# Engineering an antibody Fv against an AraC family regulator

The target was an AraC family transcriptional regulator from Flavobacteriales, possibly a single domain of it.

Target (residues written without a prefix): MHLTSKYLTTIIRKQTGKSILVWINEAVITQAKSLLKTTNLSVMEIADVLNFAESSLFCRFFKRYTSMTPSAYRGN

Starting Fv (heavy chain H: and light chain L:, each numbered sequentially): VH: EVQLVESGGGLVQPGGSLRLSCAASGFTISSYAMTWVRQAPGKGLEWVSVIFTKGTTFYADSVKGRFTISRHNSKNTLFLQMNSLRAEDTAVYYCARTLILGILGVWGQGTTVTVSS VL: DIQMTQSPSSLSASVGDRVTITCRASQSIRSFLNWYQQKPGKAPKLLIFAASNLQTGAPSRFSGSGSGTDFTLTISSLQPEDFATYYCQQAYIIQYITFGQGTKLEIK

Modelled complex:
């Protein structure tokens, strides 16, 4: 997961005590679904906005959490 | 210490241009999204533009087509090119380091742009 | 665009008071709301992120709550340094970040 900076990870861990990756993953997947359904952004642009190092990493993450590719999700 | 310092503000006539700079220290600007926010005298905060780490950009409708956000990674500096300036662009302009979820965690001190005849 | 409406626009309170400021979004933004404090002549400063998470270094008397469309910022016991303008900011639609109009908190 390359979406989080060390700064944000440190803050969330300090504030919540645990589930920092769970919290971030839930926020990222929620935002990804919204961007796919409500905008015309390319998968590459969405990956950039969500701070993935490459679009392939975003696609794997998205499929892991939703069982769908970003393109399939948008068209569904 | 993480710092952002804006510069390049000044007095300009309507229709003119200015280029604002935001020098970053204590972190690598290419590792973060960067945002410009402005505040007209006596008014609230208005988002202007964002640039993400791979170069995706967005602009507020009020500035789209006139303003261009960019950065020069070797200089560790963010820029805002402002063209076709209008009186309503008069504001203090802040740059901010931007985390996911649009969290503006570190702000510069601002630079003042005045657009007046 | 998602409109953010703060209330009240201004508020007078005494040191030691409990203060509540509200922020309403024109559509659900889930928990993607941030709060900023701005003192006169200074840049804004992040206070709370993602509705309820207190920024490191911010005093524990500040807290945030809410989700969906209705959010609150609470100061449990107002201190002299808390007199400032407070802004909420949505980041649910990252392409169209918007701020509330601000709530100015003044000394009574």
């Amino acid at each position: 997961m390359h979406l989080t900076s060390k700064y944000l990870t440190t803050i969330i861990r300090k504030q919540t005590g645990k589930s920092i990756l769970v919290w971030i993953n839930e926020a990222v997947i929620t935002q990804a679904k919204s961007l796919l359904k409500t905008t015309n952004l390319s998968v590459m642009e969405i990956a950039d906005v969500l701070n993935f190092a490459e679009s392939s990493l975003f696609c794997r993450f998205f499929k892991r959490y939703t069982s769908m590719t970003p393109s399939a999700y948008r068209g569904n | 210490e993480v710092q952002l310092v804006e510069s390049g503000g000044g007095l300009v006539q309507p229709g003119g241009s200015l280029r604002l700079s935001c020098a970053a220290s204590g972190f690598t600007i290419s590792s973060y999204a960067m945002t410009w926010v402005r505040q007209a005298p006596g008014k609230g905060l208005e988002w202007v533009s964002v640039i993400f780490t791979k170069g995706t950009t967005f602009y507020a409708d009020s500035v789209k087509g006139r303003f261009t956000i960019s950065r020069h990674n070797s200089k560790n500096t963010l820029f805002l090119q402002m063209n076709s300036l209008r009186a309503e662009d008069t504001a203090v302009y802040y740059c901010a380091r931007t985390l996911i979820l649009g969290i503006l965690g570190v702000w510069g001190q601002g630079t003042t742009v005045t657009v007046s005849s | 665009d998602i409109q953010m409406t703060q209330s009240p626009s201004s508020l007078s309170a005494s040191v030691g008071d409990r203060v509540t400021i509200t922020c309403r979004a024109s559509q659900s933004i889930r928990s993607f709301l941030n709060w900023y404090q701005q003192k006169p002549g200074k840049a804004p400063k992040l206070l709370i992120f993602a509705a309820s998470n207190l920024q490191t270094g911010a005093p524990s008397r500040f807290s945030g709550s809410g989700s969906g469309t209705d959010f609150t910022l609470t100061i449990s016991s107002l201190q002299p340094e808390d007199f400032a303008t407070y802004y909420c900011q949505q980041a649910y639609i990252i392409q169209y970040i918007t701020f509330g109009q601000g709530t100015k908190l003044e000394i009574k």

All structures and effects on binding described here were computational predictions, not measurements.

## Variant 1

In H:T56->N/H:I100->P/L:F32->Y/L:N53->Y, the original H:T56 lay against E45 and hydrogen-bonded to D48. H:I100 touched L8, L:F32 covered A27 and T30, and L:N53 grazed Q15 and T16.

Predicted binding trailed that of the parent sequence, here the starting Fv. The variant could not be placed reliably on the target, so contacts offered no explanation.

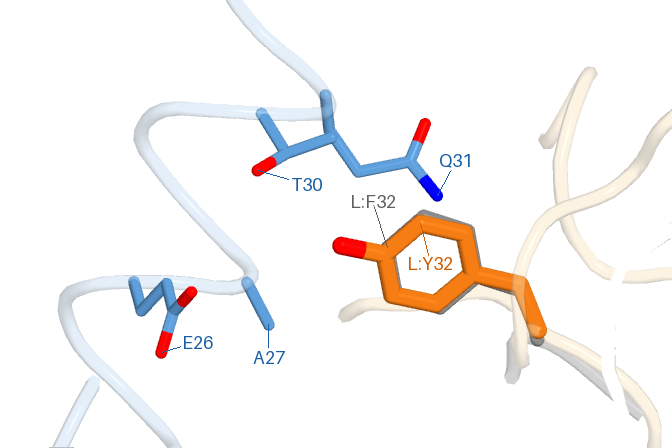
L:F32->Y near A27, T30 and Q31, with the old side chain gray, the new one orange and target residues blue. Throughout, dashed lines are the polar contacts of just the one model drawn; the text counts only contacts that most of the models share.

## Variant 2

H:T56->H/L:T56->W put rings in place of two threonines, the first bonded to D48 and the second just reaching I11.

The computed verdict was greatly reduced binding. No dependable complex emerged, although histidine may have been too bulky to reproduce threonine's bonding to D48.

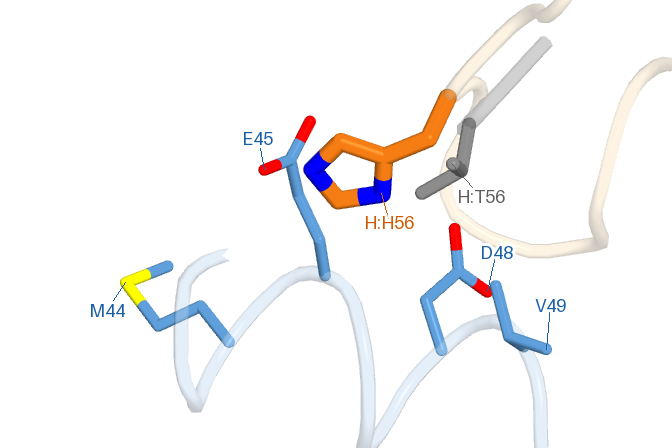
H:T56->H beside E45, D48 and V49.

## Variant 3

H:F52->L/H:I100->M/L:Q95->V changed the ring resting on D48 and V49, the isoleucine on L8 and the glutamine on T39.

Together, these replacements severely compromised the expected affinity. The binding geometry was uncertain, and the loss could not be assigned to any one of them.

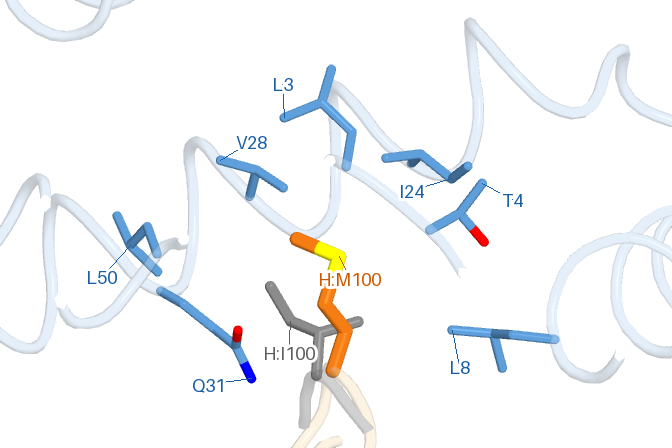
H:I100->M among L8, I24 and V28.

## Variant 4

Before H:Y32->G/H:F58->Y/L:F32->H/L:I94->L, H:Y32 had no lasting target contact. H:F58 met L41 and V49, L:F32 met A27 and T30, and L:I94 met V49.

Modelled binding fell far behind that of the parent sequence, with no trustworthy placement. Greater polarity at the phenylalanine sites or a loop loosened by glycine could have contributed.

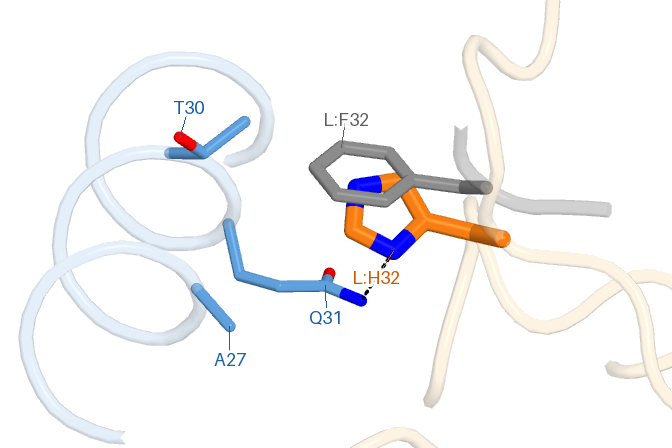
L:F32->H beside A27, T30 and Q31.

## Variant 5

H:Y32->F/H:F52->L/L:F32->S altered a tyrosine without a steady partner, the ring on D48 and V49, and the ring on A27 and T30.

The predicted verdict was much weaker binding. New contacts could not be established, but removing both contacting rings plausibly cost packing surface.

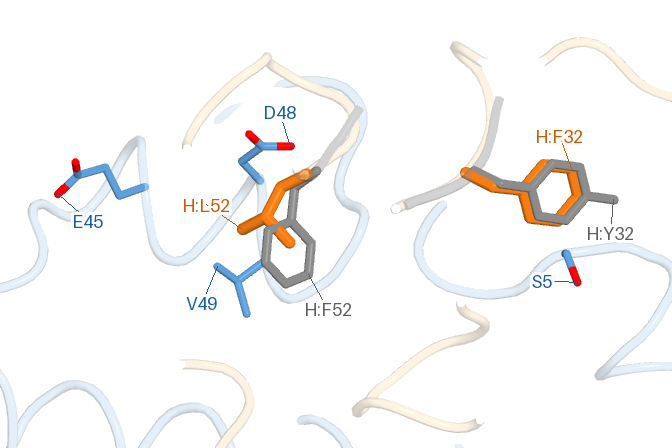
H:F52->L/H:Y32->F with S5, D48 and V49, the variant superimposed on the parent's pose.

## Variant 6

L:F32->W/L:Y92->L enlarged the ring over A27 and T30 and replaced a tyrosine that brushed Q31 and S34.

Introduced into the binder, the pair lowered the computed affinity. L:L92 made a backbone hydrogen bond to Q31, while L:W32 retained A27 but lost T30. The larger ring may have fitted this helical surface less well.

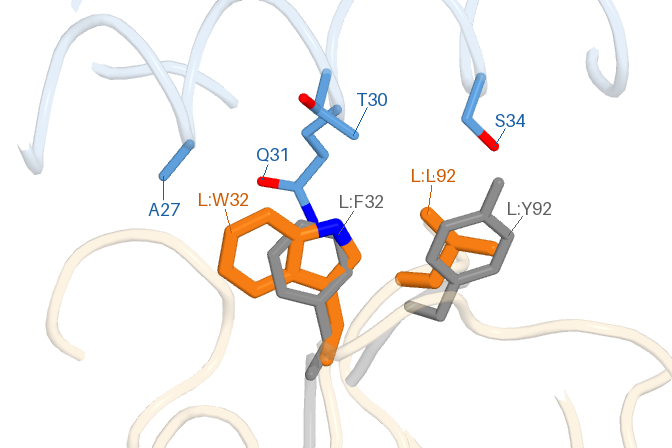
L:F32->W/L:Y92->L with A27, T30, Q31 and S34.

## Variant 7

H:F52->W/H:G55->A/L:L54->F/L:I93->V changed the ring on D48 and V49 and a glycine whose backbone bonded to D48. L:L54 had only skimmed Q15, and L:I93 had skimmed S34 and T38.

Predicted binding fell below that of the parent sequence. L:F54 gained packing against T16 and W23, but H:W52 kept only V49, H:A55 lost the hydrogen bond and L:V93 had no steady partner. The losses around D48 probably outweighed the gain.

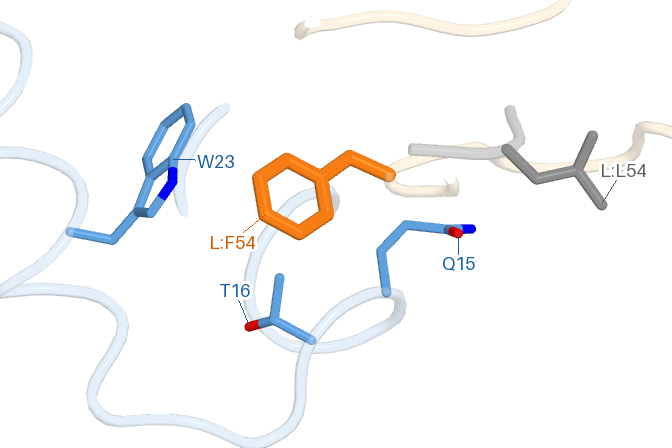
L:L54->F with Q15, T16 and W23, the old binder superimposed on the new pose.

## Variant 8

L:N53->T/L:Q55->H lay in CDR-L2, where the asparagine grazed Q15 and T16 and the glutamine hydrogen-bonded to Y7.

The computed verdict was improved binding, and this variant became the parent sequence. L:T53 remained peripheral, near I11 and Q15, whereas L:H55 both bonded to Y7 and packed against it. Histidine offers polar nitrogens in a flat ring, which may suit a tyrosine partner, although neither replacement was tested alone.

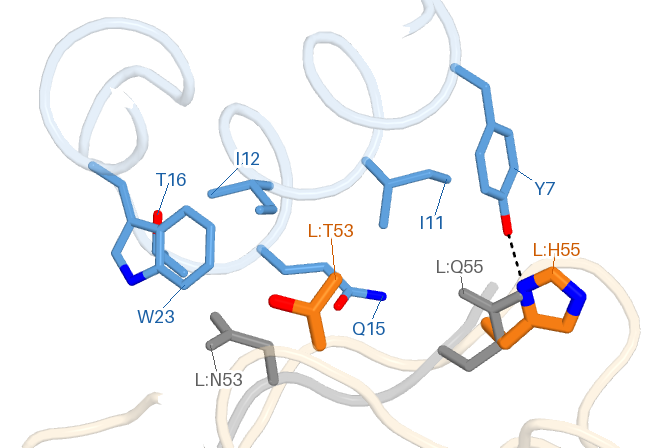
L:N53->T/L:Q55->H near Y7, I11, Q15 and T16.

## Variant 9

H:F52->Y/L:Y92->F added a hydroxyl to the ring on D48 and V49 and removed one from a residue that touched T30 and bonded to Q31 through its backbone.

These replacements roughly conserved the expected affinity and were not retained. H:Y52 kept the same partners, L:F92 lay against S34 instead, and L:T53 settled onto Q15. The D48 site apparently had room for the hydroxyl.

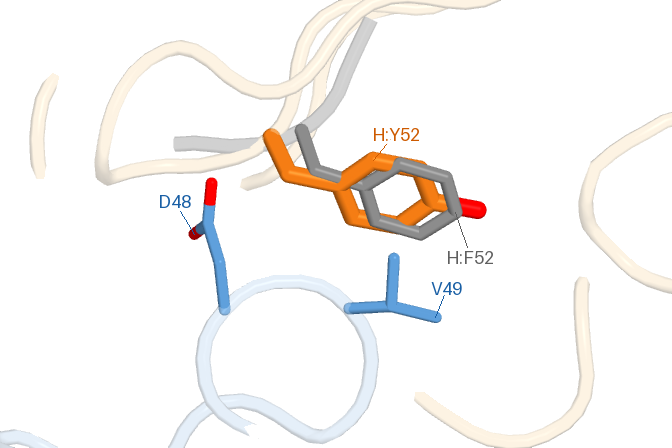
H:F52->Y beside D48 and V49.

## Variant 10

H:F52->V/L:S31->A/L:F32->G shrank the ring on D48 and V49, a serine just reaching W23, and the ring now spanning W23, A27 and T30.

Modelled binding lagged far behind that of the parent sequence, and no reliable arrangement was found. As in variant 5, losing both aromatic surfaces was a plausible cause.

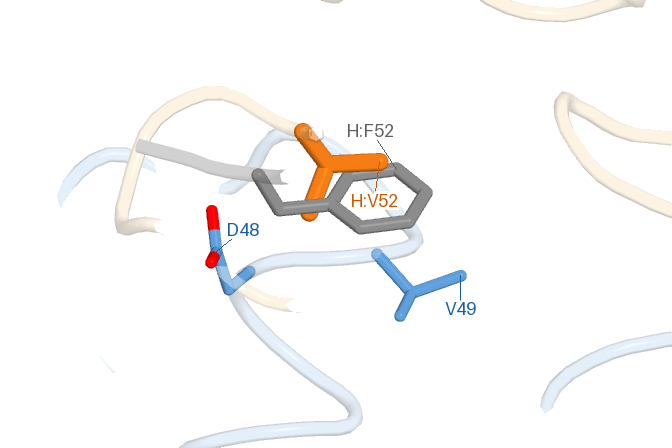
H:F52->V beside D48 and V49.

## Variant 11

Before H:F52->Y/L:R30->G/L:I94->L, H:F52 rested on D48 and V49, L:R30 formed a salt bridge with E26 and a hydrogen bond with T30, and L:I94 touched Q31 and V49.

The predicted verdict was essentially unchanged binding, so the parent sequence stood. H:Y52 and L:L94 preserved the packing, L:T53 gained contact with Q15, and L:G30 had no steady partner. The arginine's polar contacts therefore seemed dispensable, unless the other changes compensated.

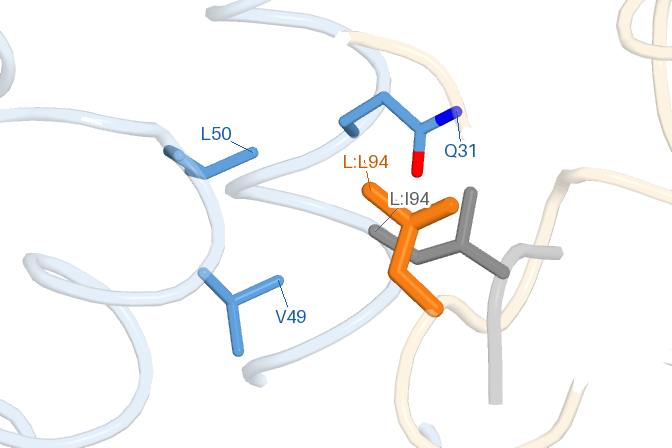
L:I94->L near Q31, V49 and L50.

## Variant 12

L:F49->Y/L:I94->V changed a framework ring lying against Y7, L8 and I11 and shortened the side chain on Q31 and V49.

Introduced together, they sharply compromised the computed affinity. L:V94 kept its partners and added L35, while L:Y49 touched L8 and I12, losing Y7 and I11. A hydroxyl may have been unwelcome in this largely nonpolar patch, though its effect was not isolated.

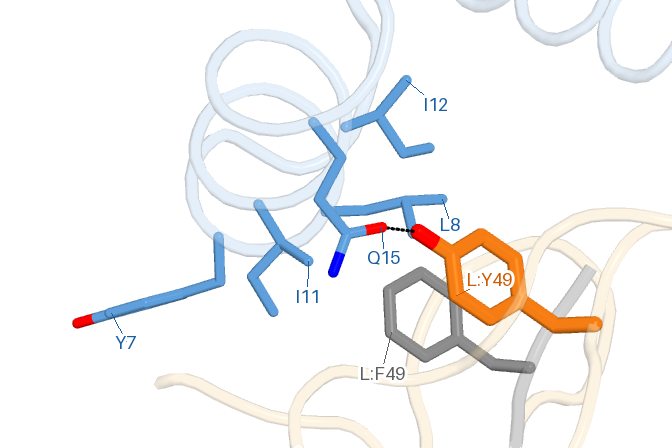
L:F49->Y among Y7, L8, I11 and I12.

## Variant 13

H:F52->Y/L:A91->T/L:I94->L changed the ring on D48 and V49, an alanine whose backbone bonded to Q31, and the isoleucine on Q31 and V49.

Predicted binding surpassed that of the parent sequence, and all three replacements were carried forward. H:Y52 and L:T91 preserved the earlier contacts, L:L94 kept only Q31, and L:F49 lost L8, so contacts did not explain the gain. Comparison with variant 11 suggested a role for L:T91, but that variant also lacked L:R30.

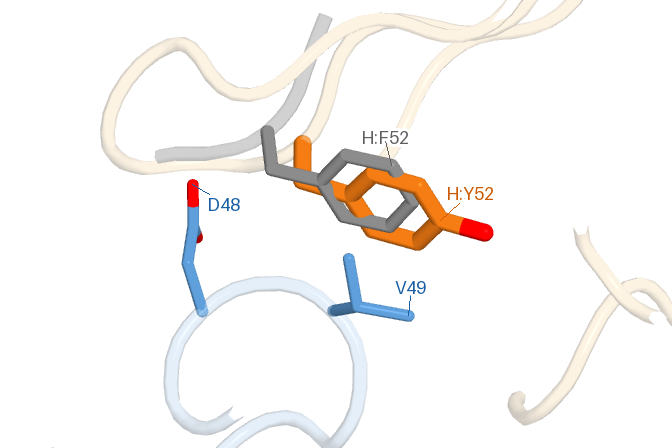
H:F52->Y with D48 and V49.

## Variant 14

Before H:L101->W/L:R30->K/L:F49->Y/L:L94->G, H:L101 sat against W23, A27 and V28. L:R30 bonded to T30, L:F49 now touched I20, and L:L94 touched Q31.

The computed verdict was greatly reduced binding. The Fv shifted, with H:W101 meeting W23, I24 and A27 and L:K30 resting on T30. L:Y49 had no lasting contact, and L:G94 only brushed L35 and V49. H:T56 also lost V49, and L:F32 lost W23. Adding bulk at one site while removing it at another may have unseated the binder.

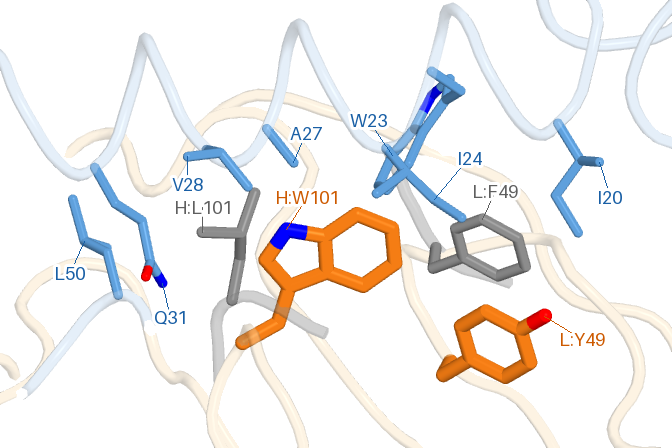
H:L101->W/L:F49->Y near I20, W23, I24 and A27.

## Variant 15

In H:Y52->R/L:T56->S/L:I93->L/L:L94->N, the outgoing tyrosine covered D48 and V49 and the threonine had no steady partner. The isoleucine grazed S34, and the leucine met Q31.

These replacements left the expected affinity severely compromised, with no credible binding geometry. Any attraction between arginine and D48 presumably failed to offset the lost nonpolar surface.

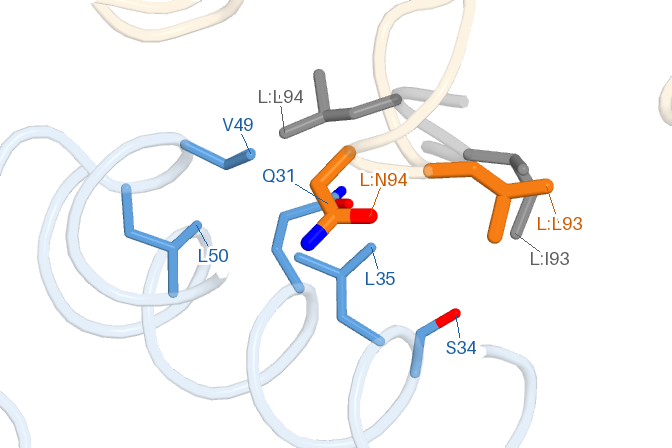
L:L94->N/L:I93->L with Q31, S34, L35 and V49, the variant superimposed on the parent's pose.

## Variant 16

H:K54->N/H:L99->V/L:Q95->L replaced a lysine that engaged D48 and bonded to the A53 backbone, a leucine on Y7, and a glutamine skimming L35, T38 and T39.

Modelled binding fell far short of that of the parent sequence. H:V99 touched Y7 and L8, and L:L95 touched L35, while H:N54 held D48 but lost A53. Lysine's reach and positive charge near an acidic surface may have mattered, though the other replacements could have shared responsibility.

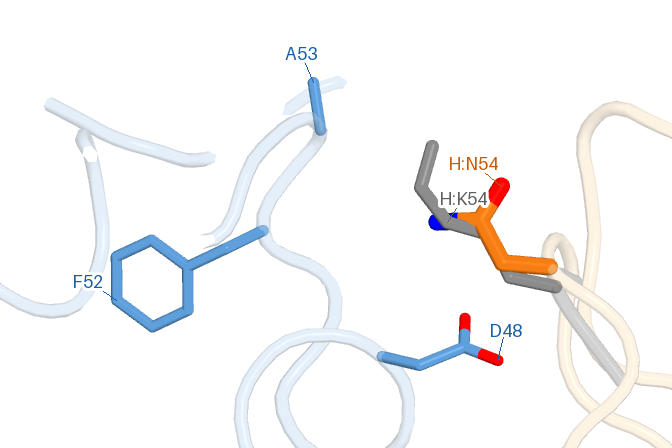
H:K54->N beside target residues D48, F52 and A53.

## Variant 17

H:T53->R/H:T56->R/L:R30->N/L:F32->V replaced threonines bonded to D48, of which H:T56 also touched E45 and V49. L:R30 had bonded to T30, and L:F32 had covered W23, A27 and T30.

The predicted verdict was reduced binding. H:R53 formed a salt bridge with D48 and bonded to N51 and the target backbone, while H:R56 paired with E45 and touched L41. However, the Fv moved, costing H:Y52 its packing and H:G55 its bond at D48, and H:K54 its bond to A53. L:N30 only grazed T30, and L:V32 kept just A27. The new charge pairs apparently could not repay these losses.

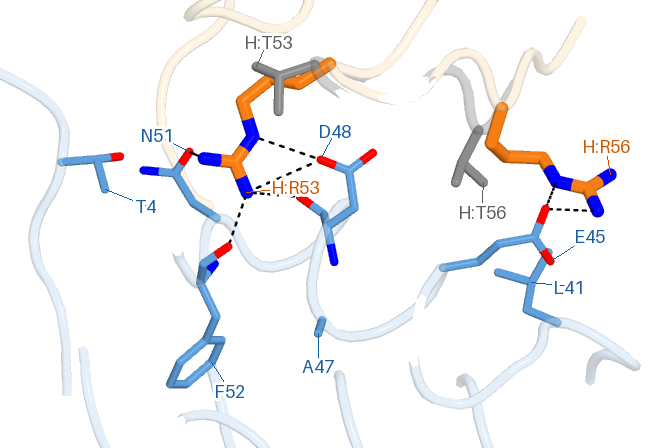
H:T53->R/H:T56->R with L41, E45, D48 and N51.

## Variant 18

Before H:T53->Q/H:F58->L/L:I93->L/L:Y96->S, H:T53 bonded to D48 through backbone and side chain, and H:F58 covered L41 and V49. L:I93 brushed S34, and L:Y96 had no steady partner.

Introduced into the binder, the set improved the computed affinity and was retained. H:Q53 kept the backbone bond while its side chain reached N51, H:L58 kept only L41, L:L93 met T38, and L:S96 still lacked a partner. Elsewhere, L:F49 gained Y7 and L8 and L:L94 gained L35, while H:T56 lost V49, L:R30 its T30 bond and L:F32 its W23 contact. Glutamine's longer reach and the light chain's repacking may both have helped.

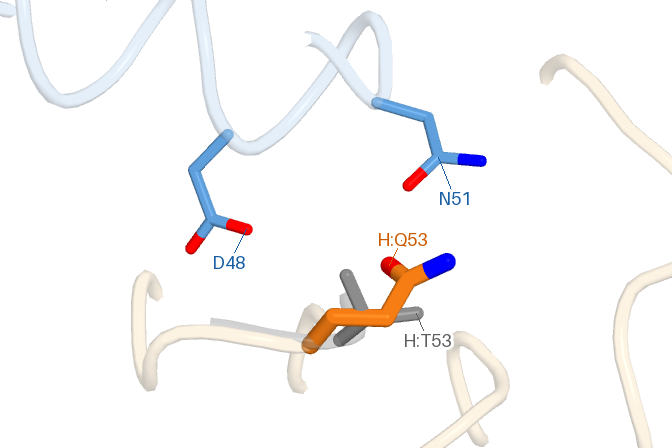
H:T53->Q beside D48 and N51.

## The resulting design

Variant 18 was the best overall: VH: EVQLVESGGGLVQPGGSLRLSCAASGFTISSYAMTWVRQAPGKGLEWVSVIYQKGTTLYADSVKGRFTISRHNSKNTLFLQMNSLRAEDTAVYYCARTLILGILGVWGQGTTVTVSS VL: DIQMTQSPSSLSASVGDRVTITCRASQSIRSFLNWYQQKPGKAPKLLIFAASTLHTGAPSRFSGSGSGTDFTLTISSLQPEDFATYYCQQTYLLQSITFGQGTKLEIK

It combined H:F52->Y/H:T53->Q/H:F58->L with L:N53->T/L:Q55->H/L:A91->T/L:I93->L/L:I94->L/L:Y96->S. Its interface was modelled with confidence, and its predicted binding far exceeded that of the starting Fv.

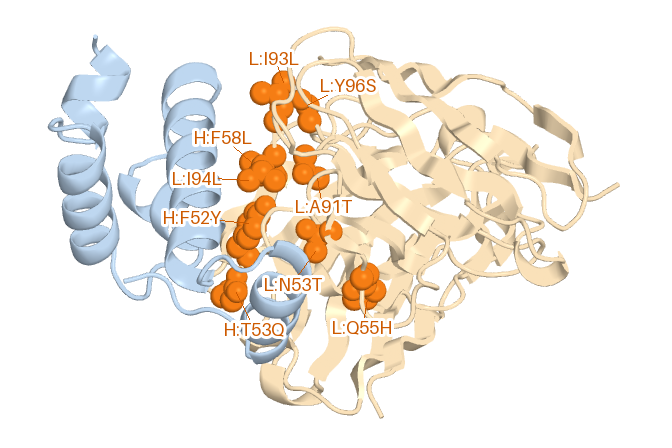
The whole final complex, with the target pale blue, the binder pale orange and side chains differing from the start as orange spheres.

## What the target wants from a binder

The predictions favored a CDR-H2 loop that held D48 through backbone hydrogen bonds from H:Q53, H:K54, H:G55 and H:T56, with long polar side chains reaching N51 and A53. Beside these, they favored tyrosine or phenylalanine at H:52, against D48 and V49.

In the light chain, the preferred pattern was phenylalanine at L:32 against A27 and T30, phenylalanine at L:49 near Y7 and L8, and histidine at L:55 bonded to Y7. Aliphatic H:L99 and H:I100 also covered L8. In CDR-L3, the backbone of L:T91 bonded to Q31, while leucines at L:93 and L:94 covered T38, Q31 and L35.

The predictions argued against replacing L:F32, H:K54, H:G55 or H:T56, adding a hydroxyl at L:49, enlarging H:L101 or shrinking L:94. Aliphatic residues, tryptophan and arginine at H:52 likewise appeared only in poorer variants. Because every variant combined replacements, each preference remained an inference, but preserving close packing and the backbone bonds to D48 generally fared better than adding bulk or salt bridges.